# A nanobody for the Aeromicrobium major tail protein

The target was the major tail protein from Aeromicrobium, possibly one domain of it: MAIKSYIVGPGSLIFGAPGSPEEMAAQITSCTATPSADVGDPVDVLSGEQLPGERTTTWVLEGNFLQDISETGITTYTLDNDGVTVPFVFIPNDVEARSLSGNVIIAATAIGGDVKARANADFEFSCVGTPALGDVAP

The starting binder was this nanobody, numbered sequentially along its chain: EVQLVESGGGLVQPGGSLRLSCVGSGRGAIYDIAGWYRQAPGQEPEFLARILYSGDTDYADSVKGRFTISRDLAKSTVYLQMDYLKPEDTAVYYCNAFRIRRRLFAWGQGTQVTVSS

Predicted starting complex, target first:
Amino acid sequence: MAIKSYIVGPGSLIFGAPGSPEEMAAQITSCTATPSADVGDPVDVLSGEQLPGERTTTWVLEGNFLQDISETGITTYTLDNDGVTVPFVFIPNDVEARSLSGNVIIAATAIGGDVKARANADFEFSCVGTPALGDVAP
Amino acid sequence: EVQLVESGGGLVQPGGSLRLSCVGSGRGAIYDIAGWYRQAPGQEPEFLARILYSGDTDYADSVKGRFTISRDLAKSTVYLQMDYLKPEDTAVYYCNAFRIRRRLFAWGQGTQVTVSS
């Protein structure tokens, strides 16, 4: 039996909003799309049976990046687009040629950090809907 | 660079149909992933539909069963067929596209759809 695995990187992360045509991967130090399943309350029906609760899954795109507060940098992008739903494409590994695409709500991220340290920031963007995993065109 | 141009918007009565077109130019603009969004005045932009490189489609629940995304790669065009239109479908409709290997993304400029009697 062969174990299958892949390494994150080199890859891509692209957000679709005005002022973000440039590749963001150079700033990203980690990026994960994380599902979270939630099961609602069961439903009692007149027959005396209990219908199990509905299962829902929400997704979060989360990770860390090196701050860039220049006018076109990723930090500025998250500030300018706070609360805005944008499309995204995430490719964890270029060799596997698989992309995760969907929509996220951008949230502003931290600005600043420890003196004399390279500033970074965590991000956590909620997905709108379920992202789709697909092939990247050759 | 990628350029996208929407067309086909207009005024339509409730229950009517429209077909929007999004024509891409430059570097196979709609080759990978393309999608449709809309924004009504005073509201947040809303995802409607996307079509993946494979041809697989995905729809927002609010339009599932009424809207259909399709494409013609030879014409570099993505379509949105909108049936059974309602006044709440009134919005500016935008297409977008990713050209992933070229690391390009673009929005169109939008086309107005108005549903009213």

All structures and mutation effects were computed by a model rather than measured.

## Around the target's C-terminal tail

The first variant changed the binder's isoleucine 100 to tyrosine. This CDR3 residue had rested against the target's Val89, Ile91 and Val136. Per the model, the mutation probably boosted affinity, and the variant became the reference, the design to beat.

Tyr100 kept Ile91 and Val136 but left Val89. Elsewhere, the binder's Arg50 gained hydrogen bonds to the target's Ser101, and its Arg103 reached Ile91, while Arg101 and Phe98 gave up some contact. The larger, polar-tipped side chain may have seated the whole binder better.

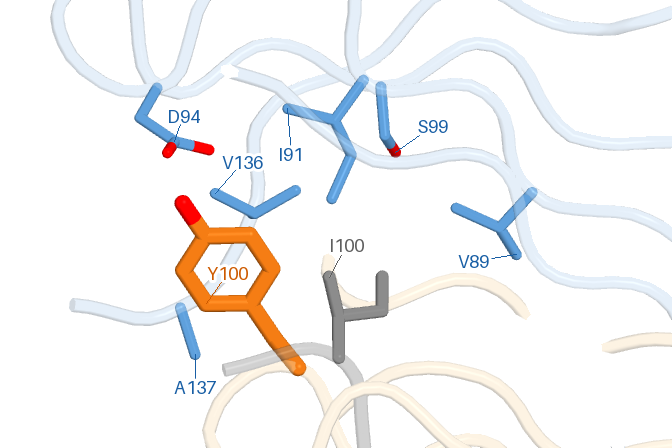
Isoleucine 100 to tyrosine, with the old side chain gray, the new one orange, and target residues including Val89, Ile91 and Val136 blue. The close-ups each come from a single predicted structure, whose polar contacts are dashed; the description keeps to bonds found in a majority of the models.

In CDR1, where the binder leaned on the target's Ala137, came tyrosine 31 to isoleucine. With this change, the complex was predicted to form less readily. Ile31 only grazed Ala137, and Arg50 lost a hydrogen bond to the target's Ser101. The shorter side chain perhaps lacked the ring's reach.

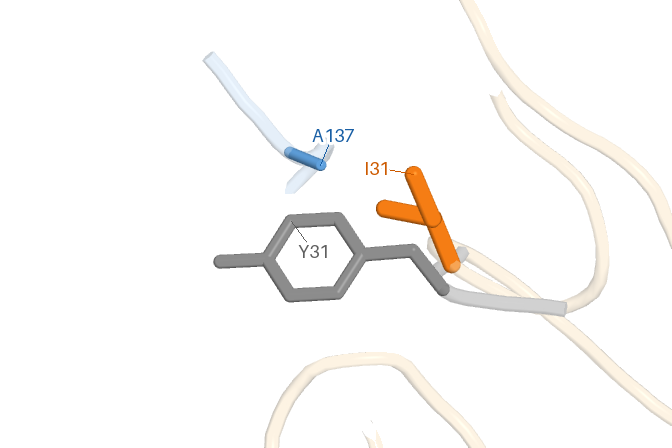
Tyrosine 31 to isoleucine, beside the target's Ala137.

## CDR3 against the target's strands

Next was arginine 103 to asparagine. The binder's arginine had hydrogen-bonded to the target's Ser12, lain along Ile14 and Ile91, and formed a salt bridge with Asp94. The mutation was likely a major setback. The model could not place this variant with confidence, plausibly because asparagine has neither the length nor the charge for those jobs.

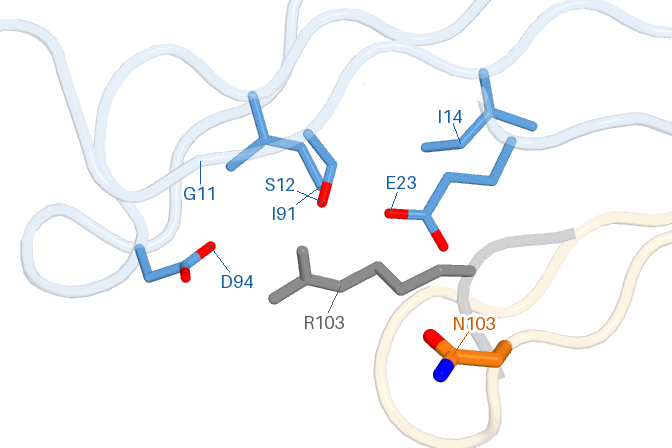
Arginine 103 to asparagine, overlaid on the reference's pose near the target's Ser12, Ile14, Ile91 and Asp94.

Two residues along, the binder's ring sat among the target's Ile14, Phe15, Gly16, Pro87, Phe88 and Val89, and the mutation was phenylalanine 105 to tryptophan. The model indicated that affinity probably fell. Trp105 kept most of those neighbors but lost Phe15, and Arg50 again lost a bond to Ser101. This largely hydrophobic site seemed closely matched to phenylalanine's shape.

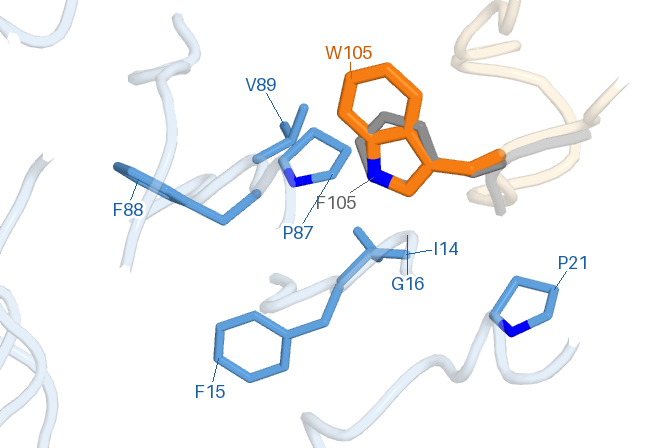
Phenylalanine 105 to tryptophan, among the target's Ile14, Phe15, Gly16, Pro87, Phe88 and Val89.

## The CDR2 side

Arginine 50 to proline replaced the binder residue that hydrogen-bonded to both the backbone and the side chain of the target's Ser101. The complex was expected to form far less readily. No reliable binding arrangement emerged. Proline cannot donate those bonds, and it may also have distorted the binder's backbone.

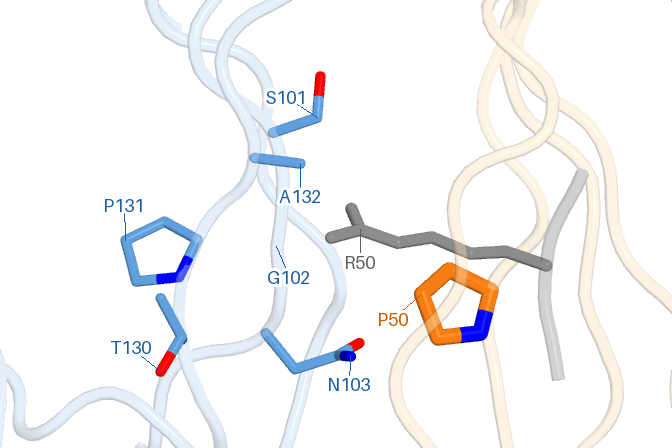
Arginine 50 to proline, near the target's Ser101, Gly102 and Thr130.

The next variant took tyrosine 53 to glycine, where the binder's ring had covered the target's Val136 and Ala137. This was a likely setback in the predictions. Gly53 made no lasting contact with the target, suggesting that the tail needed a side chain to lie against.

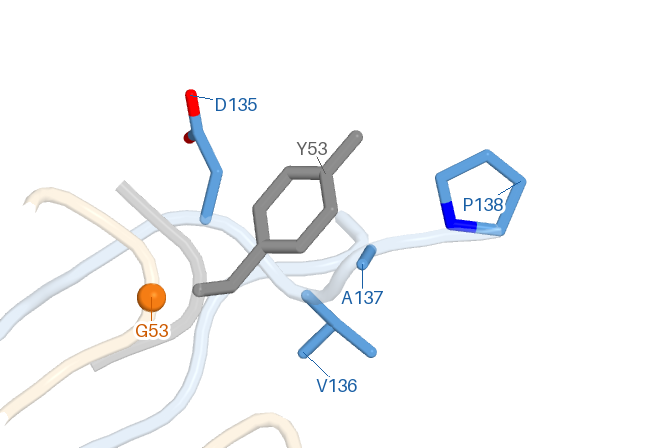
Tyrosine 53 to glycine, beside target residues Asp135 to Pro138.

Aspartate 56 to arginine reversed the charge of a binder residue that had not consistently touched the target. According to the model, it probably lowered affinity sharply. The variant's position on the target became uncertain, and the contacts did not explain why.

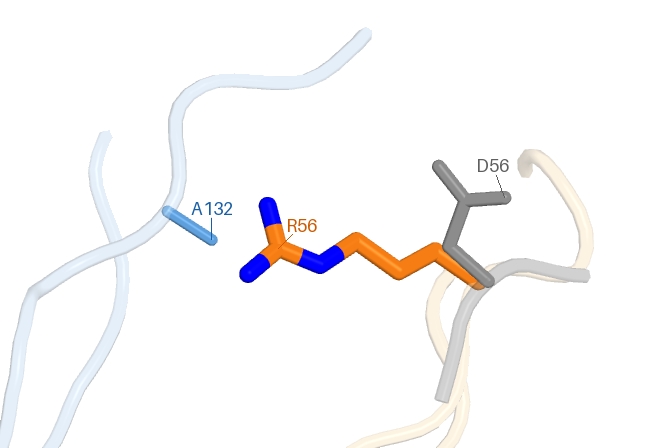
Aspartate 56 to arginine, near the target's Ala132.

Back at the ring over the target's Val136 and Ala137, the binder went from tyrosine 53 to tryptophan. The complex was predicted to form about as readily as before. Trp53 lay against Ala137 and Pro138, while the framework's Trp107 lost touch with the target's Ala17. The tail apparently had room for a larger ring but offered no reward for it.

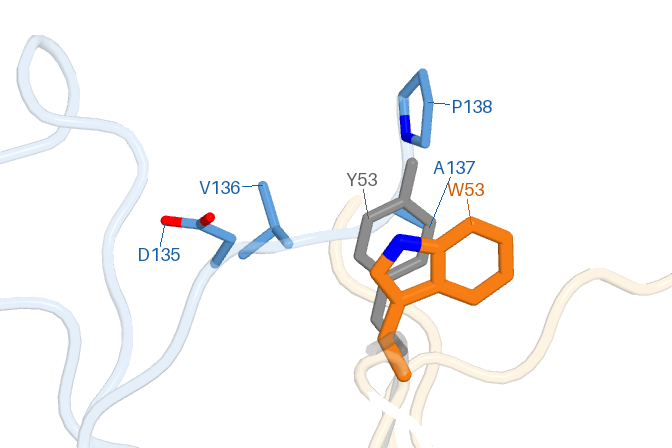
Tyrosine 53 to tryptophan, beside the target's Val136, Ala137 and Pro138.

## Contact residues of CDR3 and CDR2

Arginine 103 to serine revisited the binder residue that linked the target's Ser12, Ile14, Ile91 and Asp94. The model marked it as a probable large setback. Ser103 merely brushed the target's Ile14 and Glu22, the salt bridge was gone, and Arg50 and Trp107 also lost contacts. As with asparagine, a short, neutral polar group seemed unable to replace a long, charged one.

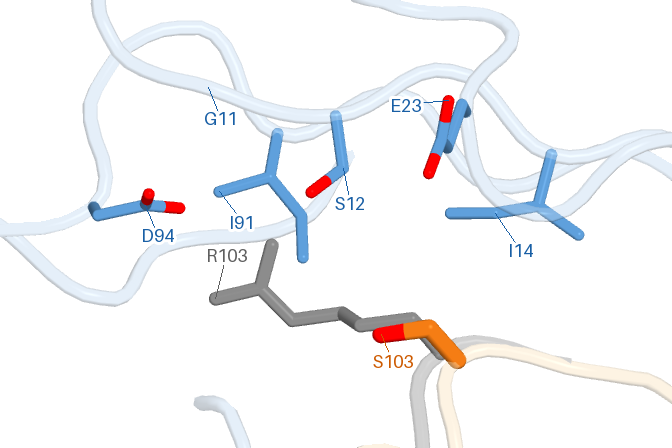
Arginine 103 to serine, near the target's Ser12, Ile14, Ile91 and Asp94.

Tyrosine 53 to phenylalanine removed just the hydroxyl from the binder's ring over Val136 and Ala137. Per the model, affinity was probably unaltered. Phe53 met the target's Ala137 and Pro138, as tryptophan had. With glycine worse and the aromatics about equal, the ring appeared to matter here and the hydroxyl did not.

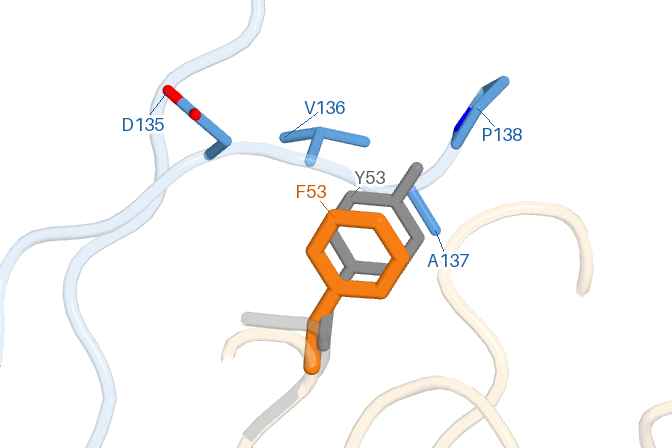
Tyrosine 53 to phenylalanine, beside the target's Val136, Ala137 and Pro138.

Then came phenylalanine 105 to leucine, in the site lined by target residues 14 to 16 and 87 to 89. The resulting binder was expected to form its complex much less readily. The model found no convincing way to seat it. Being hydrophobic was evidently not enough: leucine may have underfilled a space that tryptophan crowded.

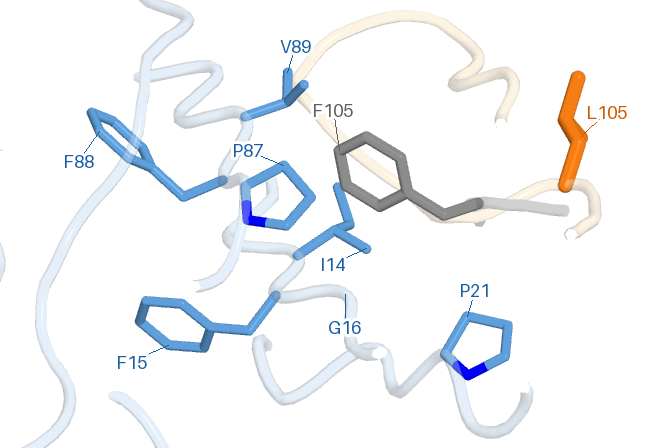
Phenylalanine 105 to leucine, overlaid on the reference's pose among the target's Ile14, Phe15, Pro87 and Val89.

## The fringe of the interface

In the binder's CDR1, aspartate 32 to tryptophan altered a residue that only skimmed the target's Ala137. It was likely a severe setback. The predicted placement was unreliable. That light contact explained little, though the bulky ring may have crowded the target's tail or the binder's own loops.

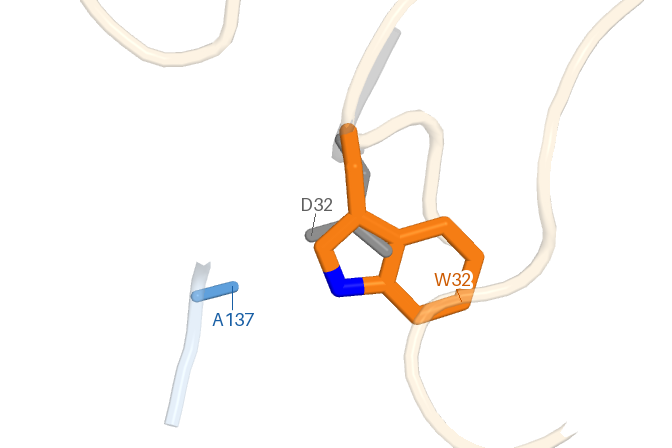
Aspartate 32 to tryptophan, overlaid on the reference's pose beside the target's Ala137.

Arginine 102 to glutamate flipped the charge of a CDR3 residue with no regular partner on the target. By the model's account, it probably raised affinity, and this variant became the reference, carrying both Tyr100 and Glu102.

Glu102 had no regular partner either, and the binder's Trp107 lost contact with the target's Ala17 and Pro18, so contacts did not account for the gain. One possibility is that a negative charge between the binder's Arg101 and Arg103 eased repulsion within the loop.

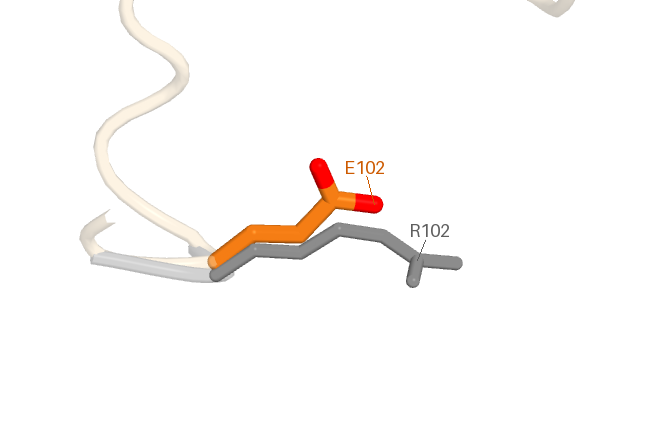
Arginine 102 to glutamate, with no target residue near enough to be drawn.

Isoleucine 33 to leucine reshaped a CDR1 side chain that lightly touched the target's Val89 and Ser101. The complex was predicted to form less readily than the new reference's. Leu33 kept those light touches, but the binder's Asp32, Tyr53 and Trp107 lost contacts with the target's Ala137, Pro138 and Gly16, respectively. Isoleucine's branching may have helped position the surrounding residues.

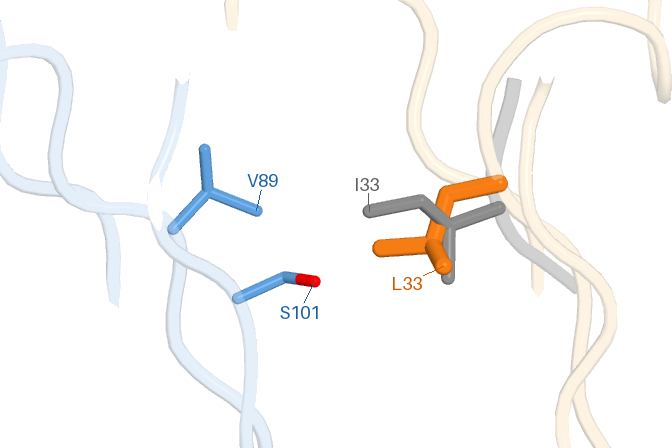
Isoleucine 33 to leucine, near the target's Val89 and Ser101.

## Facing the target's Ile91 and Ser101

Tyrosine 100 to aspartate exchanged the binder's ring against the target's Ile91 and Val136 for a small acid. The predictions made this a likely large setback. Asp100 kept only Val136, and the binder's Tyr53 lost its own contact with that valine. A negative charge presumably suited neither these hydrophobic neighbors nor the target's nearby Asp94.

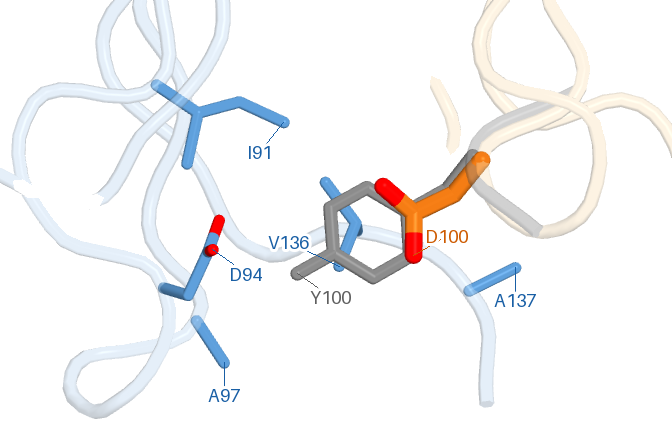
Tyrosine 100 to aspartate, near the target's Ile91, Asp94 and Val136.

Arginine 50 to tyrosine put a ring where the binder had hydrogen-bonded to the target's Ser101. Per the model, affinity probably dropped steeply. As with proline, no trustworthy complex emerged. Since tyrosine can also donate a hydrogen bond, arginine's reach, flexibility or charge may have been what counted.

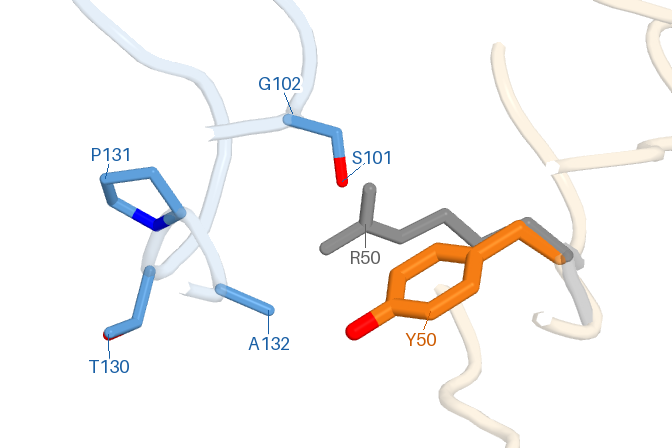
Arginine 50 to tyrosine, overlaid on the reference's pose near the target's Ser101, Gly102 and Thr130.

Tyrosine 100 to phenylalanine took only the hydroxyl from the binder's ring against Ile91 and Val136. The complex was expected to form far less readily. Phe100 kept both target neighbors, yet Arg50 lost a hydrogen bond to Ser101 and the binder's Arg103 left Ile91, two contacts that had arrived with Tyr100. Here, unlike at position 53, the hydroxyl seemed crucial, although no hydrogen bond from it to the target was identified.

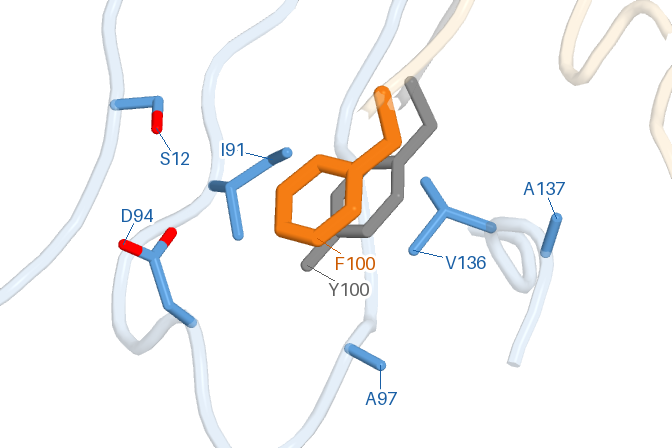
Tyrosine 100 to phenylalanine, near the target's Ile91, Asp94 and Val136.

## The whole interface

The best design combined isoleucine 100 to tyrosine with arginine 102 to glutamate. It was predicted to bind far better than the starting nanobody, with moderate confidence in the modelled interface.

Its sequence was: EVQLVESGGGLVQPGGSLRLSCVGSGRGAIYDIAGWYRQAPGQEPEFLARILYSGDTDYADSVKGRFTISRDLAKSTVYLQMDYLKPEDTAVYYCNAFRYRERLFAWGQGTQVTVSS

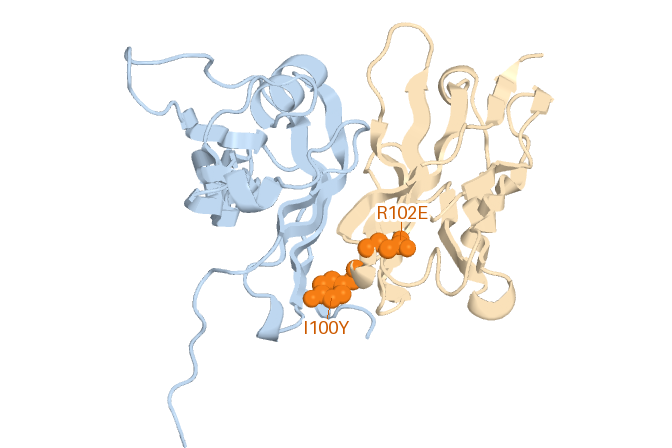
The final complex, with the target pale blue, the binder pale orange, and the side chains that differ from the start as orange spheres.

The predictions favored a binder anchored through CDR3: phenylalanine at 105 in the site around the target's Ile14, Pro87 and Val89, a long, positive arginine at 103 reaching Ser12 and Asp94, and tyrosine, hydroxyl included, at 100 against Ile91 and Val136. In CDR2, they favored arginine at 50 for hydrogen bonds to the target's Ser101, and an aromatic ring at 53 over its tail. The binder's Phe98, Tyr37, Phe47 and Trp107 added contact but were never varied.

At the edges, the model preferred tyrosine at 31, isoleucine at 33, and acidic residues at 32, 56 and 102. The changes it argued against most strongly were shortening the binder's Arg103, replacing Arg50 or Tyr100, shrinking Phe105, and putting tryptophan at 32 or arginine at 56.